Designing a minibinder against a bacterial phosphoesterase

The target is a bacterial phosphoesterase, or possibly one domain of it, and the binder is a helical protein of 75 residues.

Target: MRIGLVSDTHDLLRPEVLDYLRGSDHIVHAGDICGEAVLAELARLAPLTAVRGNNDRGAWAQRLREREVLRLGGATLLVLHDIADLRLAPDTAGAGTVVCGHSHQPRVEQRDGVLVVNPGSAGPRRFRLPISAGELIVEQGRVTARLATF

Starting binder: NRGRRMTAAESAAAVRRHRKFYKNMSLKDLLEDLELYDRYSANAPDATEEERQEDELQLQVLLRYIRERRRAAAQ

The predicted pose of the binder on its target:
Amino acid sequence: MRIGLVSDTHDLLRPEVLDYLRGSDHIVHAGDICGEAVLAELARLAPLTAVRGNNDRGAWAQRLREREVLRLGGATLLVLHDIADLRLAPDTAGAGTVVCGHSHQPRVEQRDGVLVVNPGSAGPRRFRLPISAGELIVEQGRVTARLATF
Amino acid sequence: NRGRRMTAAESAAAVRRHRKFYKNMSLKDLLEDLELYDRYSANAPDATEEERQEDELQLQVLLRYIRERRRAAAQ
């Protein structure tokens, strides 16, 4: 099972990012979507889970939750935009994996037995930060993460 | 061409993109972006001239919105 990861699109979907996400079994957007059309376009590629980021405004954004718990392929994922908002232990919802955004910095780390993944920003270039996205490969509950830059 | 400079038309288009990007951001988020400039662009020795111009335009737009948000907060 392949879960495409994208974040901080800020109303921009790049062709290379769409090509990378194509063929995902599920797509996760970790917030700061900043355009309802972004959601619609990602949902055409695969089933989509998205959370509200701090710059997501308007009626469409109010329909999004700030946190989502996703159970796929025997793995449990917690999705939220800003990891600093995690007030409870990462495994409070039984999640072995956390997907976040906000910092725009692509990162994969292990934190007290929990895999924490930030796919970075796929949106407009923020100075010399990389343009990036990611994926999770889930096999019988085991989760591995990979990042891609563009 | 590492020495290529942006045309006036390219510069104007870049400024419009950066204004659209920043116009609805909070002061907190604008200040976080300023930290990204300091960390990634101020220390980018391999940047082309065009990339340095783009980053400078982005910085000028960012600073303008920071000033606007600070004025609004002081009222």

The site lies in the target's loops and comprises His10, Asp11, Asn54, Asn55, Arg57, His102 to Gln105, and Pro124 to Leu129. All structures and binding outcomes here are computed, and none comes from an experiment. Every mutation is in the binder, and each mutant is built on and compared with the incumbent, the best design so far.

1. p.Phe21Leu comes out ahead in the prediction and becomes the incumbent. In helix 1, leucine rests against the target's His10, Pro124 and Arg126, as phenylalanine did, and binder Lys20 gains a salt bridge to target Asp11. The smaller hydrophobic side chain may let the helix settle more comfortably.

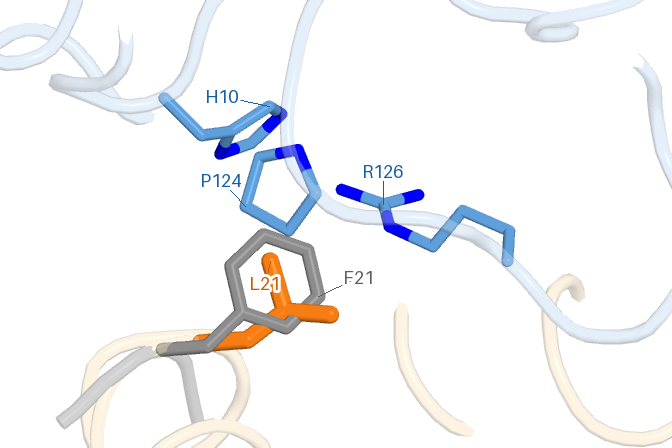
p.Phe21Leu beside target His10, Pro124 and Arg126, with the old side chain gray, the new one orange and target residues blue. Throughout, dashed lines are the polar contacts of just the one model drawn; the text follows the consensus of the predictions, so the two can differ.

2. p.Leu21Gln/p.Tyr37Leu/p.Ser41Met/p.Asp55Val is predicted to weaken binding greatly, leaving no reliable docked structure. Position 21 turns polar, the ring lying against target Phe127 is removed, and valine cannot keep the salt bridge to target Arg128. Any of these could contribute.

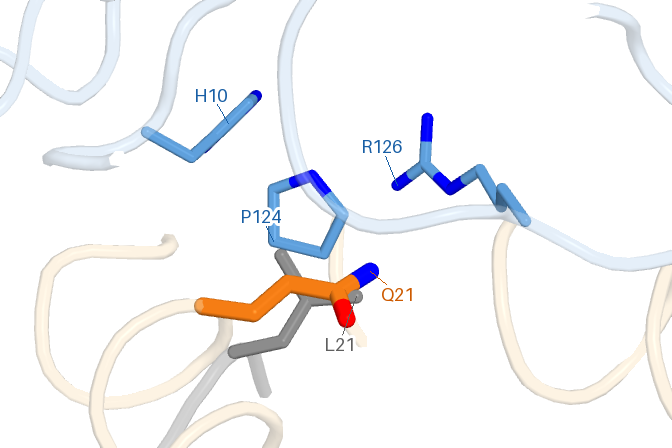
p.Leu21Gln with target His10, Pro124 and Arg126.

3. p.Asp29Ile/p.Tyr37Asp/p.Glu51Asp/p.Gln58Met falls far behind in the prediction, and its placement is uncertain. Isoleucine and methionine side chains cannot replace the hydrogen bonds from binder Asp29 to target Asn54 and Asn55, or from binder Gln58 to the target backbone. Position 37 also acquires a charge beside target Phe127.

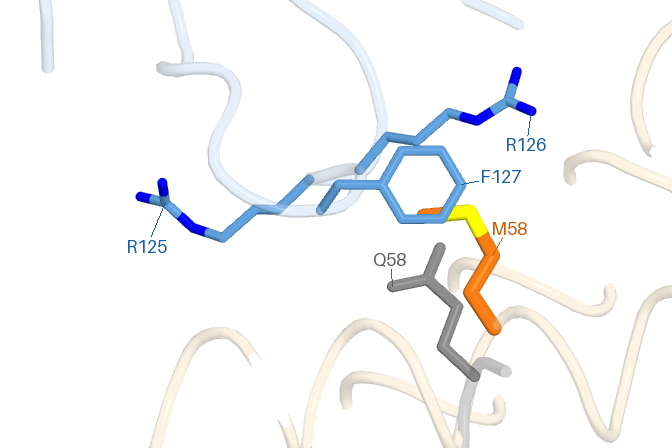
p.Gln58Met with target Arg125, Arg126 and Phe127.

4. p.Ser26Met leaves predicted binding about the same, so the incumbent stays. This loop serine only grazes target Asn55, and methionine likewise just brushes target Asn54, Asn55 and Arg57. The salt bridge from binder Lys20 disappears with little apparent cost.

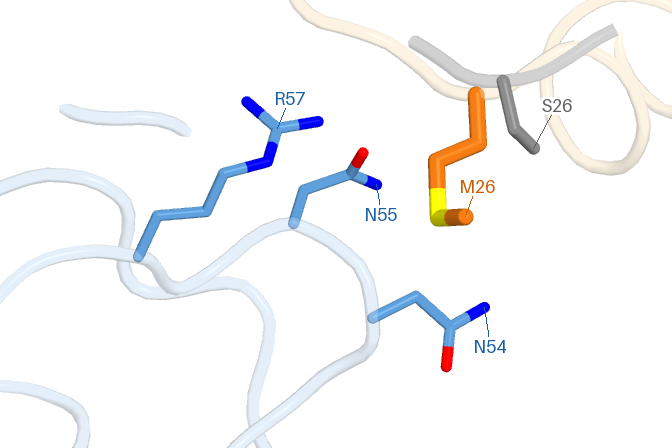
p.Ser26Met with target Asn54, Asn55 and Arg57.

5. p.Leu21Lys is predicted to weaken binding sharply, and no dependable pose remains. Leucine's place against target His10, Pro124 and Arg126 probably suits a nonpolar group, whereas lysine would bring a positive charge close to the arginine.

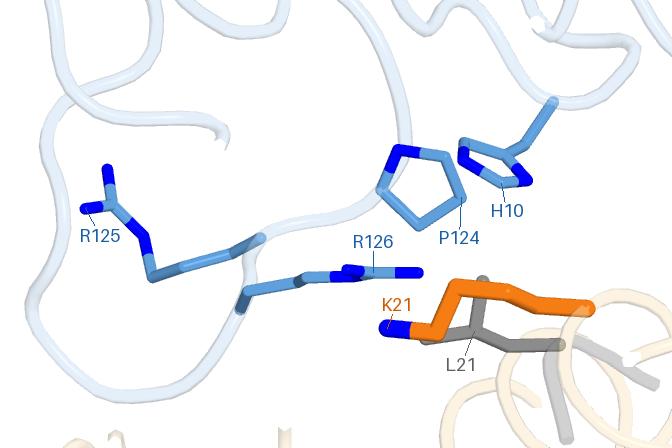
p.Leu21Lys with target His10, Pro124, Arg125 and Arg126.

6. With p.Tyr22Val/p.Ser26Gln/p.Lys28Arg/p.Tyr37Ile, the design comes out far behind in the prediction and cannot be placed with confidence. The first three positions make only glancing contacts, while binder Tyr37 packs against target Phe127. Losing that ring is a plausible cause, though it is not tested alone.

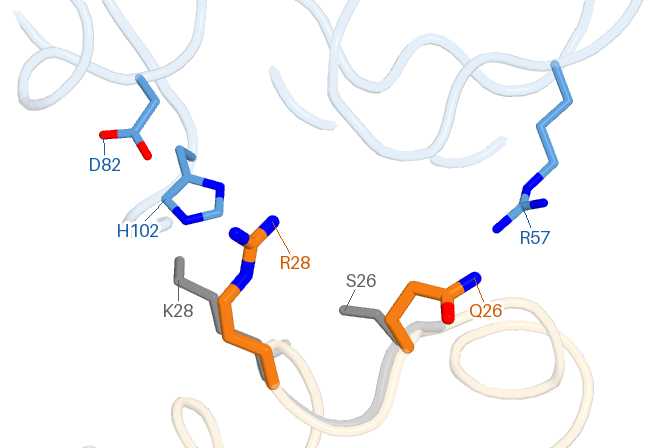
p.Lys28Arg and p.Ser26Gln, overlaid on the earlier design's pose, with target Arg57, Asp82 and His102.

7. p.Asp55Ser is predicted to weaken binding. In helix 3, aspartate lies against target Phe127 and Arg128 and pairs with the arginine's charge, while neutral serine scarcely reaches either. Binder Glu51 also stops packing against Arg128. Binder Ala44 and Ala47 move against that arginine, but apparently cannot make up for the salt bridge.

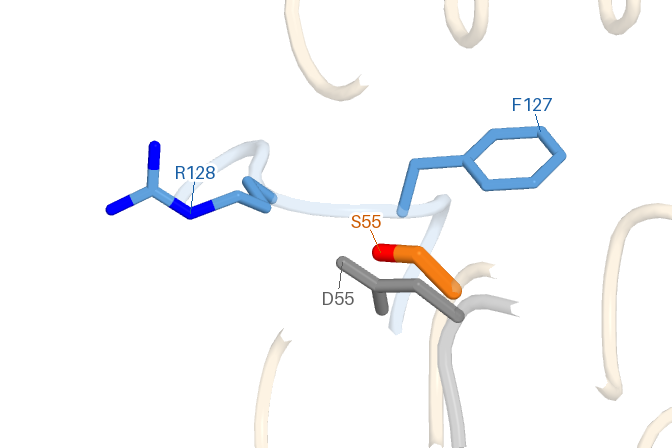
p.Asp55Ser with target Phe127 and Arg128.

8. p.Ser26Met/p.Asp29Ser/p.Leu36Ile/p.Tyr40Phe is predicted to strengthen binding, and all four mutations pass into the new incumbent. Binder Met26 now packs against target Asn54 and makes a backbone hydrogen bond with Asn55, while binder Ser29 keeps aspartate's hydrogen bonds to both. In helix 2, Ile36 adds target Phe127 to leucine's contact with target Leu129. Binder Phe40 stays against Leu129 and trades a hydrogen bond to target Gln105 for packing. Better nonpolar coverage may explain the gain, but no single mutation can be credited, and p.Ser26Met alone made no clear difference.

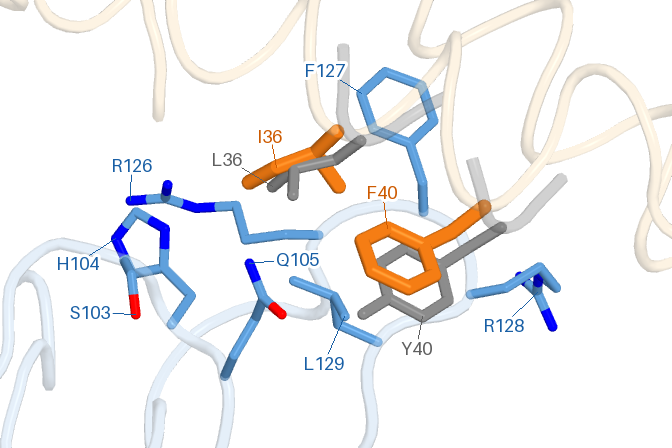
p.Leu36Ile and p.Tyr40Phe with target Ser103 to Gln105 and Arg126 to Leu129.

9. The prediction puts p.Ser29Asp/p.Tyr37Asn/p.Leu59Ile/p.Leu62Phe far behind, without a settled pose. Aspartate at 29 was compatible with docking in earlier designs. The other three mutations all alter residues around target Phe127, so disturbed packing there seems the likelier cause.

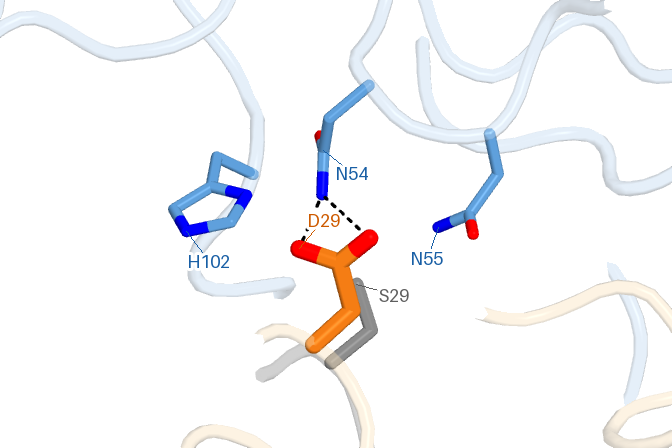
p.Ser29Asp with target Asn54, Asn55 and His102.

10. p.Ala73Leu is predicted to weaken binding severely, and the docking becomes unreliable. This alanine, near the end of helix 3, has no stable contact with the target, so the contacts do not explain the result.

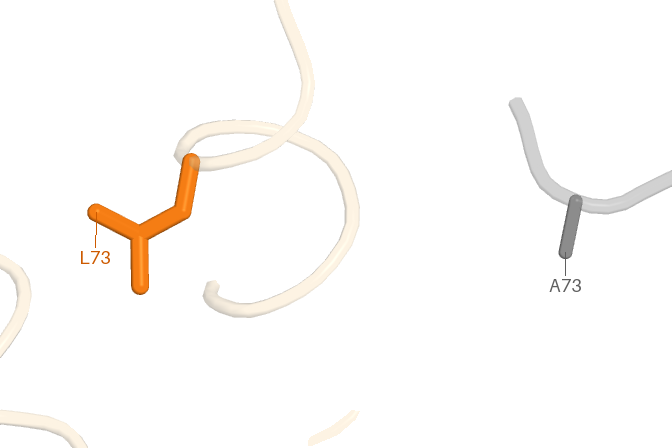
p.Ala73Leu overlaid on the earlier design's pose, with no target residue near enough to draw.

11. p.Ile36Pro comes out behind in the prediction. Proline keeps isoleucine's contact with target Leu129 but loses target Phe127, and binder Phe40 no longer packs against target Gln105. Lacking a backbone amide hydrogen, proline may also distort helix 2.

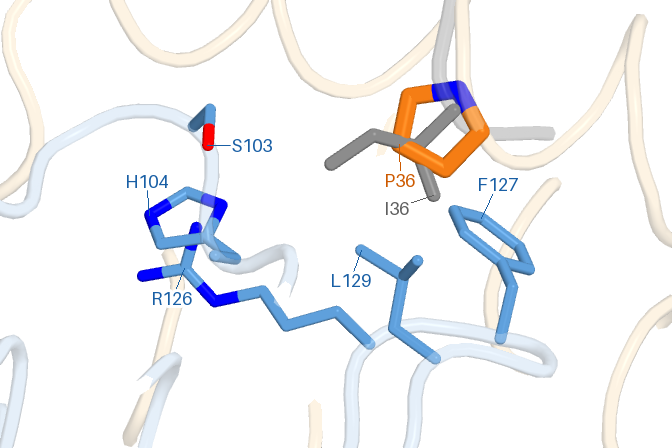
p.Ile36Pro with target Ser103, His104, Arg126, Phe127 and Leu129.

12. For p.Leu21Ile/p.Glu32Pro/p.Glu51Met/p.Leu62Lys, predicted binding is much weaker and the pose is unresolved. The mutant removes the glutamates that hydrogen-bond to target His102 and pair with target Arg128. It also puts proline in helix 2 and a charge beside target Phe127, so the effect of isoleucine at 21 cannot be separated out.

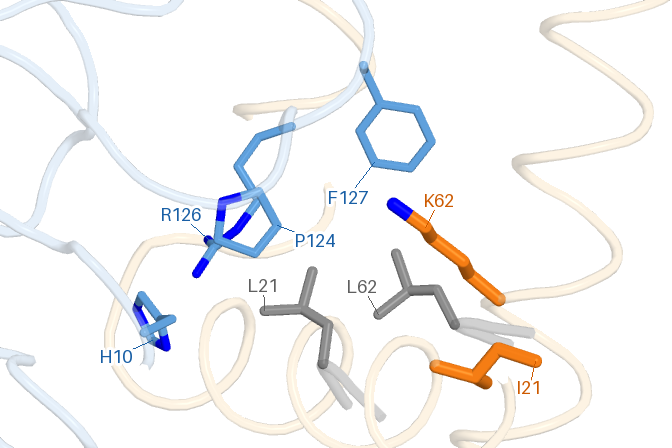
p.Leu21Ile and p.Leu62Lys, overlaid on the earlier design's pose, with target His10, Pro124, Arg126 and Phe127.

13. p.Met25Gly lands far behind in the prediction. The loop methionine only lightly touches target His10, Asn55, Arg57 and Arg126, and glycine makes no lasting contact. Binder Leu21 also loses His10, and binder Met26 loses its backbone hydrogen bond to Asn55. This suggests that Met25 holds its neighbors in position, which flexible glycine cannot do.

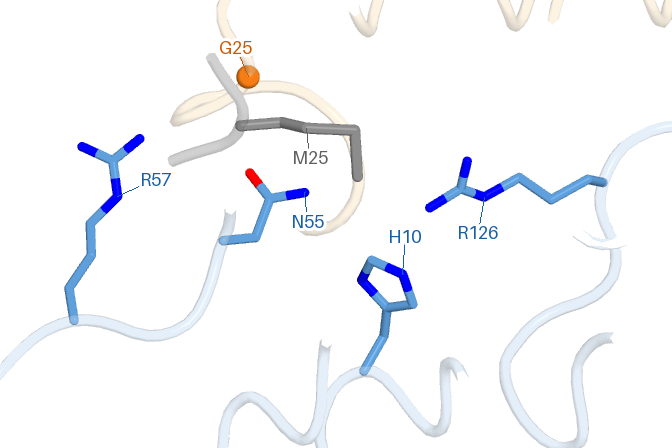
p.Met25Gly with target His10, Asn55, Arg57 and Arg126.

14. p.Gln58Glu is predicted to weaken binding. In helix 3, glutamine hydrogen-bonds to the backbone of target Arg125 and Phe127. Glutamate keeps the bond and packing with Phe127 but loses the bond to Arg125, probably because a carboxylate cannot donate hydrogen as an amide can. New packing of binder Ser41 against Phe127 does not appear to compensate.

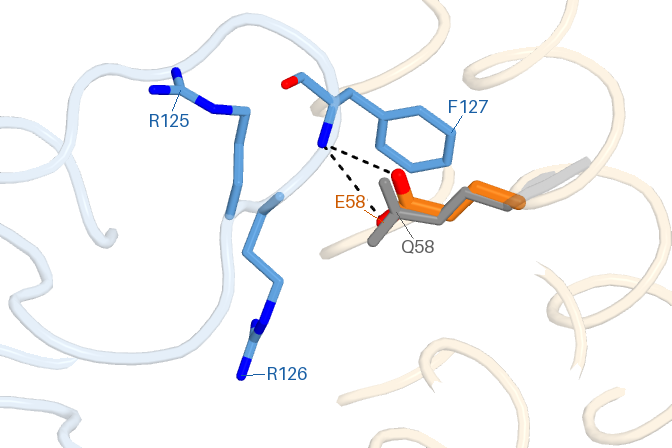
p.Gln58Glu with target Arg125, Arg126 and Phe127.

15. p.Asn24Met/p.Lys28Met/p.Arg39Leu/p.Asp55Asn comes out far behind in the prediction, with no trustworthy pose. Binder Lys28 and Arg39 have little or no target contact, while Asn24 makes a backbone hydrogen bond with target Arg57. Asparagine at 55 removes the charge facing target Arg128, as serine did, but its share of this larger loss is unknown.

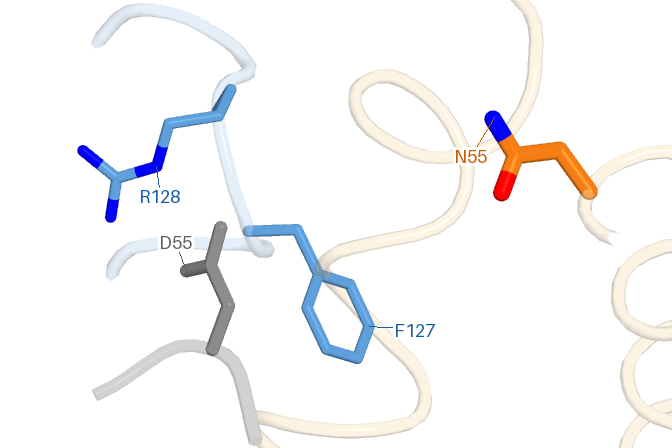
p.Asp55Asn overlaid on the earlier design's pose, with target Phe127 and Arg128.

16. Combining p.Ser29Asn/p.Glu32Arg/p.Gln58Asp/p.Leu59Ser is predicted to weaken binding greatly and leaves the binder's position in doubt. Arginine reverses the charge facing target His102, and aspartate at 58 is shorter than glutamine and lacks its donor group. Both could disrupt the incumbent's hydrogen bonds.

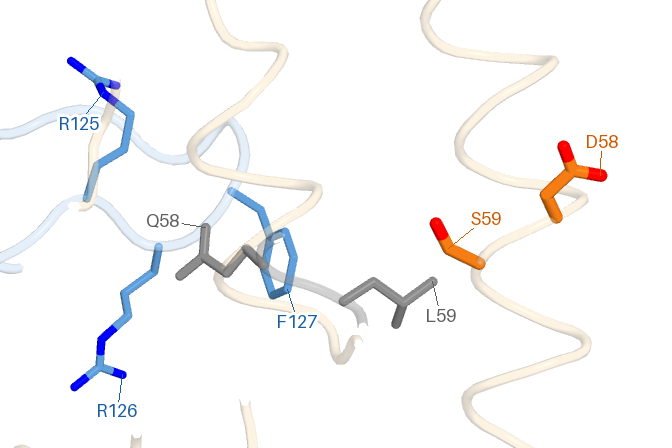
p.Gln58Asp and p.Leu59Ser, overlaid on the earlier design's pose, with target Arg125, Arg126 and Phe127.

17. p.Leu21Ile/p.Met25Glu/p.Ser29Tyr/p.Asp55Arg ends up far behind in the prediction, and no convincing complex emerges. Arginine at 55 would face the like charge of target Arg128, tyrosine may crowd target Asn54 and Asn55, and the binder's loop loses Met25. Their separate effects are unknown.

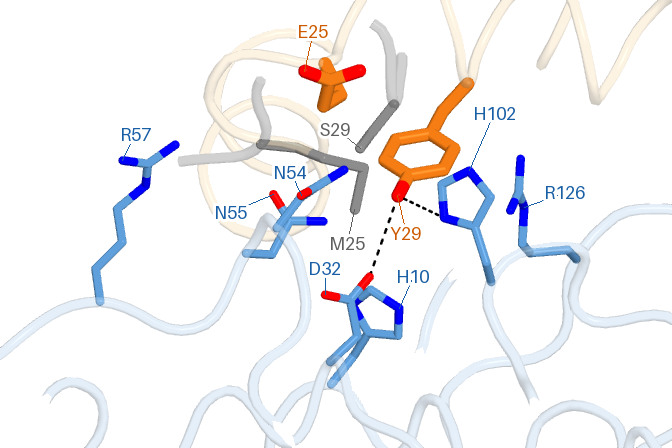
p.Ser29Tyr and p.Met25Glu with target His10, Asp32, Asn54, Asn55, Arg57, His102 and Arg126.

18. p.Asn24His/p.Met25Ala/p.Asp33Phe/p.Phe40Gln is predicted to weaken binding by a wide margin. Binder Phe33 packs against target His104 and Arg126 but forfeits aspartate's salt bridge to Arg126, and binder Tyr22 also comes against that arginine. Binder His24 and Ala25 make no lasting contact, and Gln40 only skims target Phe127 to Leu129. Binder Ile36 loses Phe127, while Leu21 and Met26 lose the same contacts as with p.Met25Gly, consistent with a supporting role for the methionine.

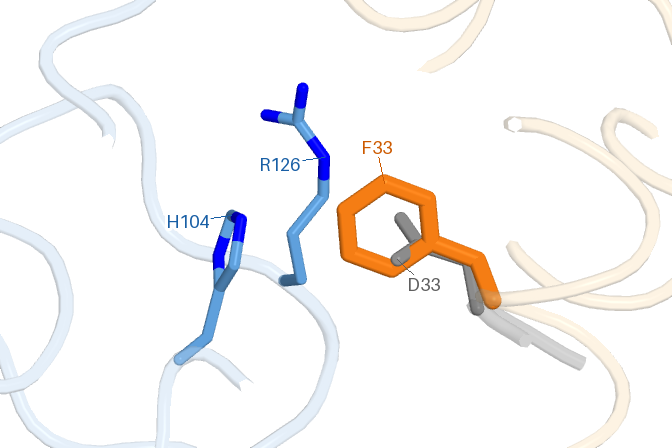
p.Asp33Phe with target His104 and Arg126.

The best design is mutant 8, which carries p.Phe21Leu/p.Ser26Met/p.Asp29Ser/p.Leu36Ile/p.Tyr40Phe. It comes out far ahead of the starting binder in the prediction, and its interface is modelled with confidence.

Final binder: NRGRRMTAAESAAAVRRHRKLYKNMMLKSLLEDLEIYDRFSANAPDATEEERQEDELQLQVLLRYIRERRRAAAQ

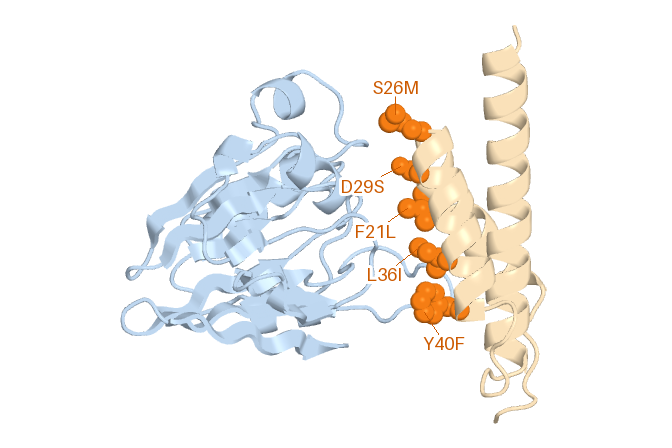
The whole final complex, with the target pale blue, the binder pale orange and side chains that differ from the start shown as orange spheres.

The predictions favor a binder that covers the target's Pro124 to Leu129 loop with nonpolar side chains and meets its arginines with acids. Leucine is preferred at binder position 21, against target His10, Pro124 and Arg126. Binder Ile36, Tyr37 and Leu62 surround target Phe127, and Ile36 and Phe40 cover target Leu129. Every mutant lacking Tyr37 fares badly, though each carries other mutations too.

Among the polar contacts, single mutations support an acid at binder position 55 for target Arg128 and glutamine at 58 for the target backbone. The best design also keeps Glu51 paired with target Arg128, Asp33 with target Arg126 and Glu32 with target His102. A small hydrogen-bonding residue at 29 meets target Asn54 and Asn55, and Met25 appears to support the binder's neighboring loop.

The predictions disfavor lysine at binder position 21, glycine at 25, proline at 36, loss of the charge at 55, an acid at 58 and, for reasons the contacts leave open, leucine at 73.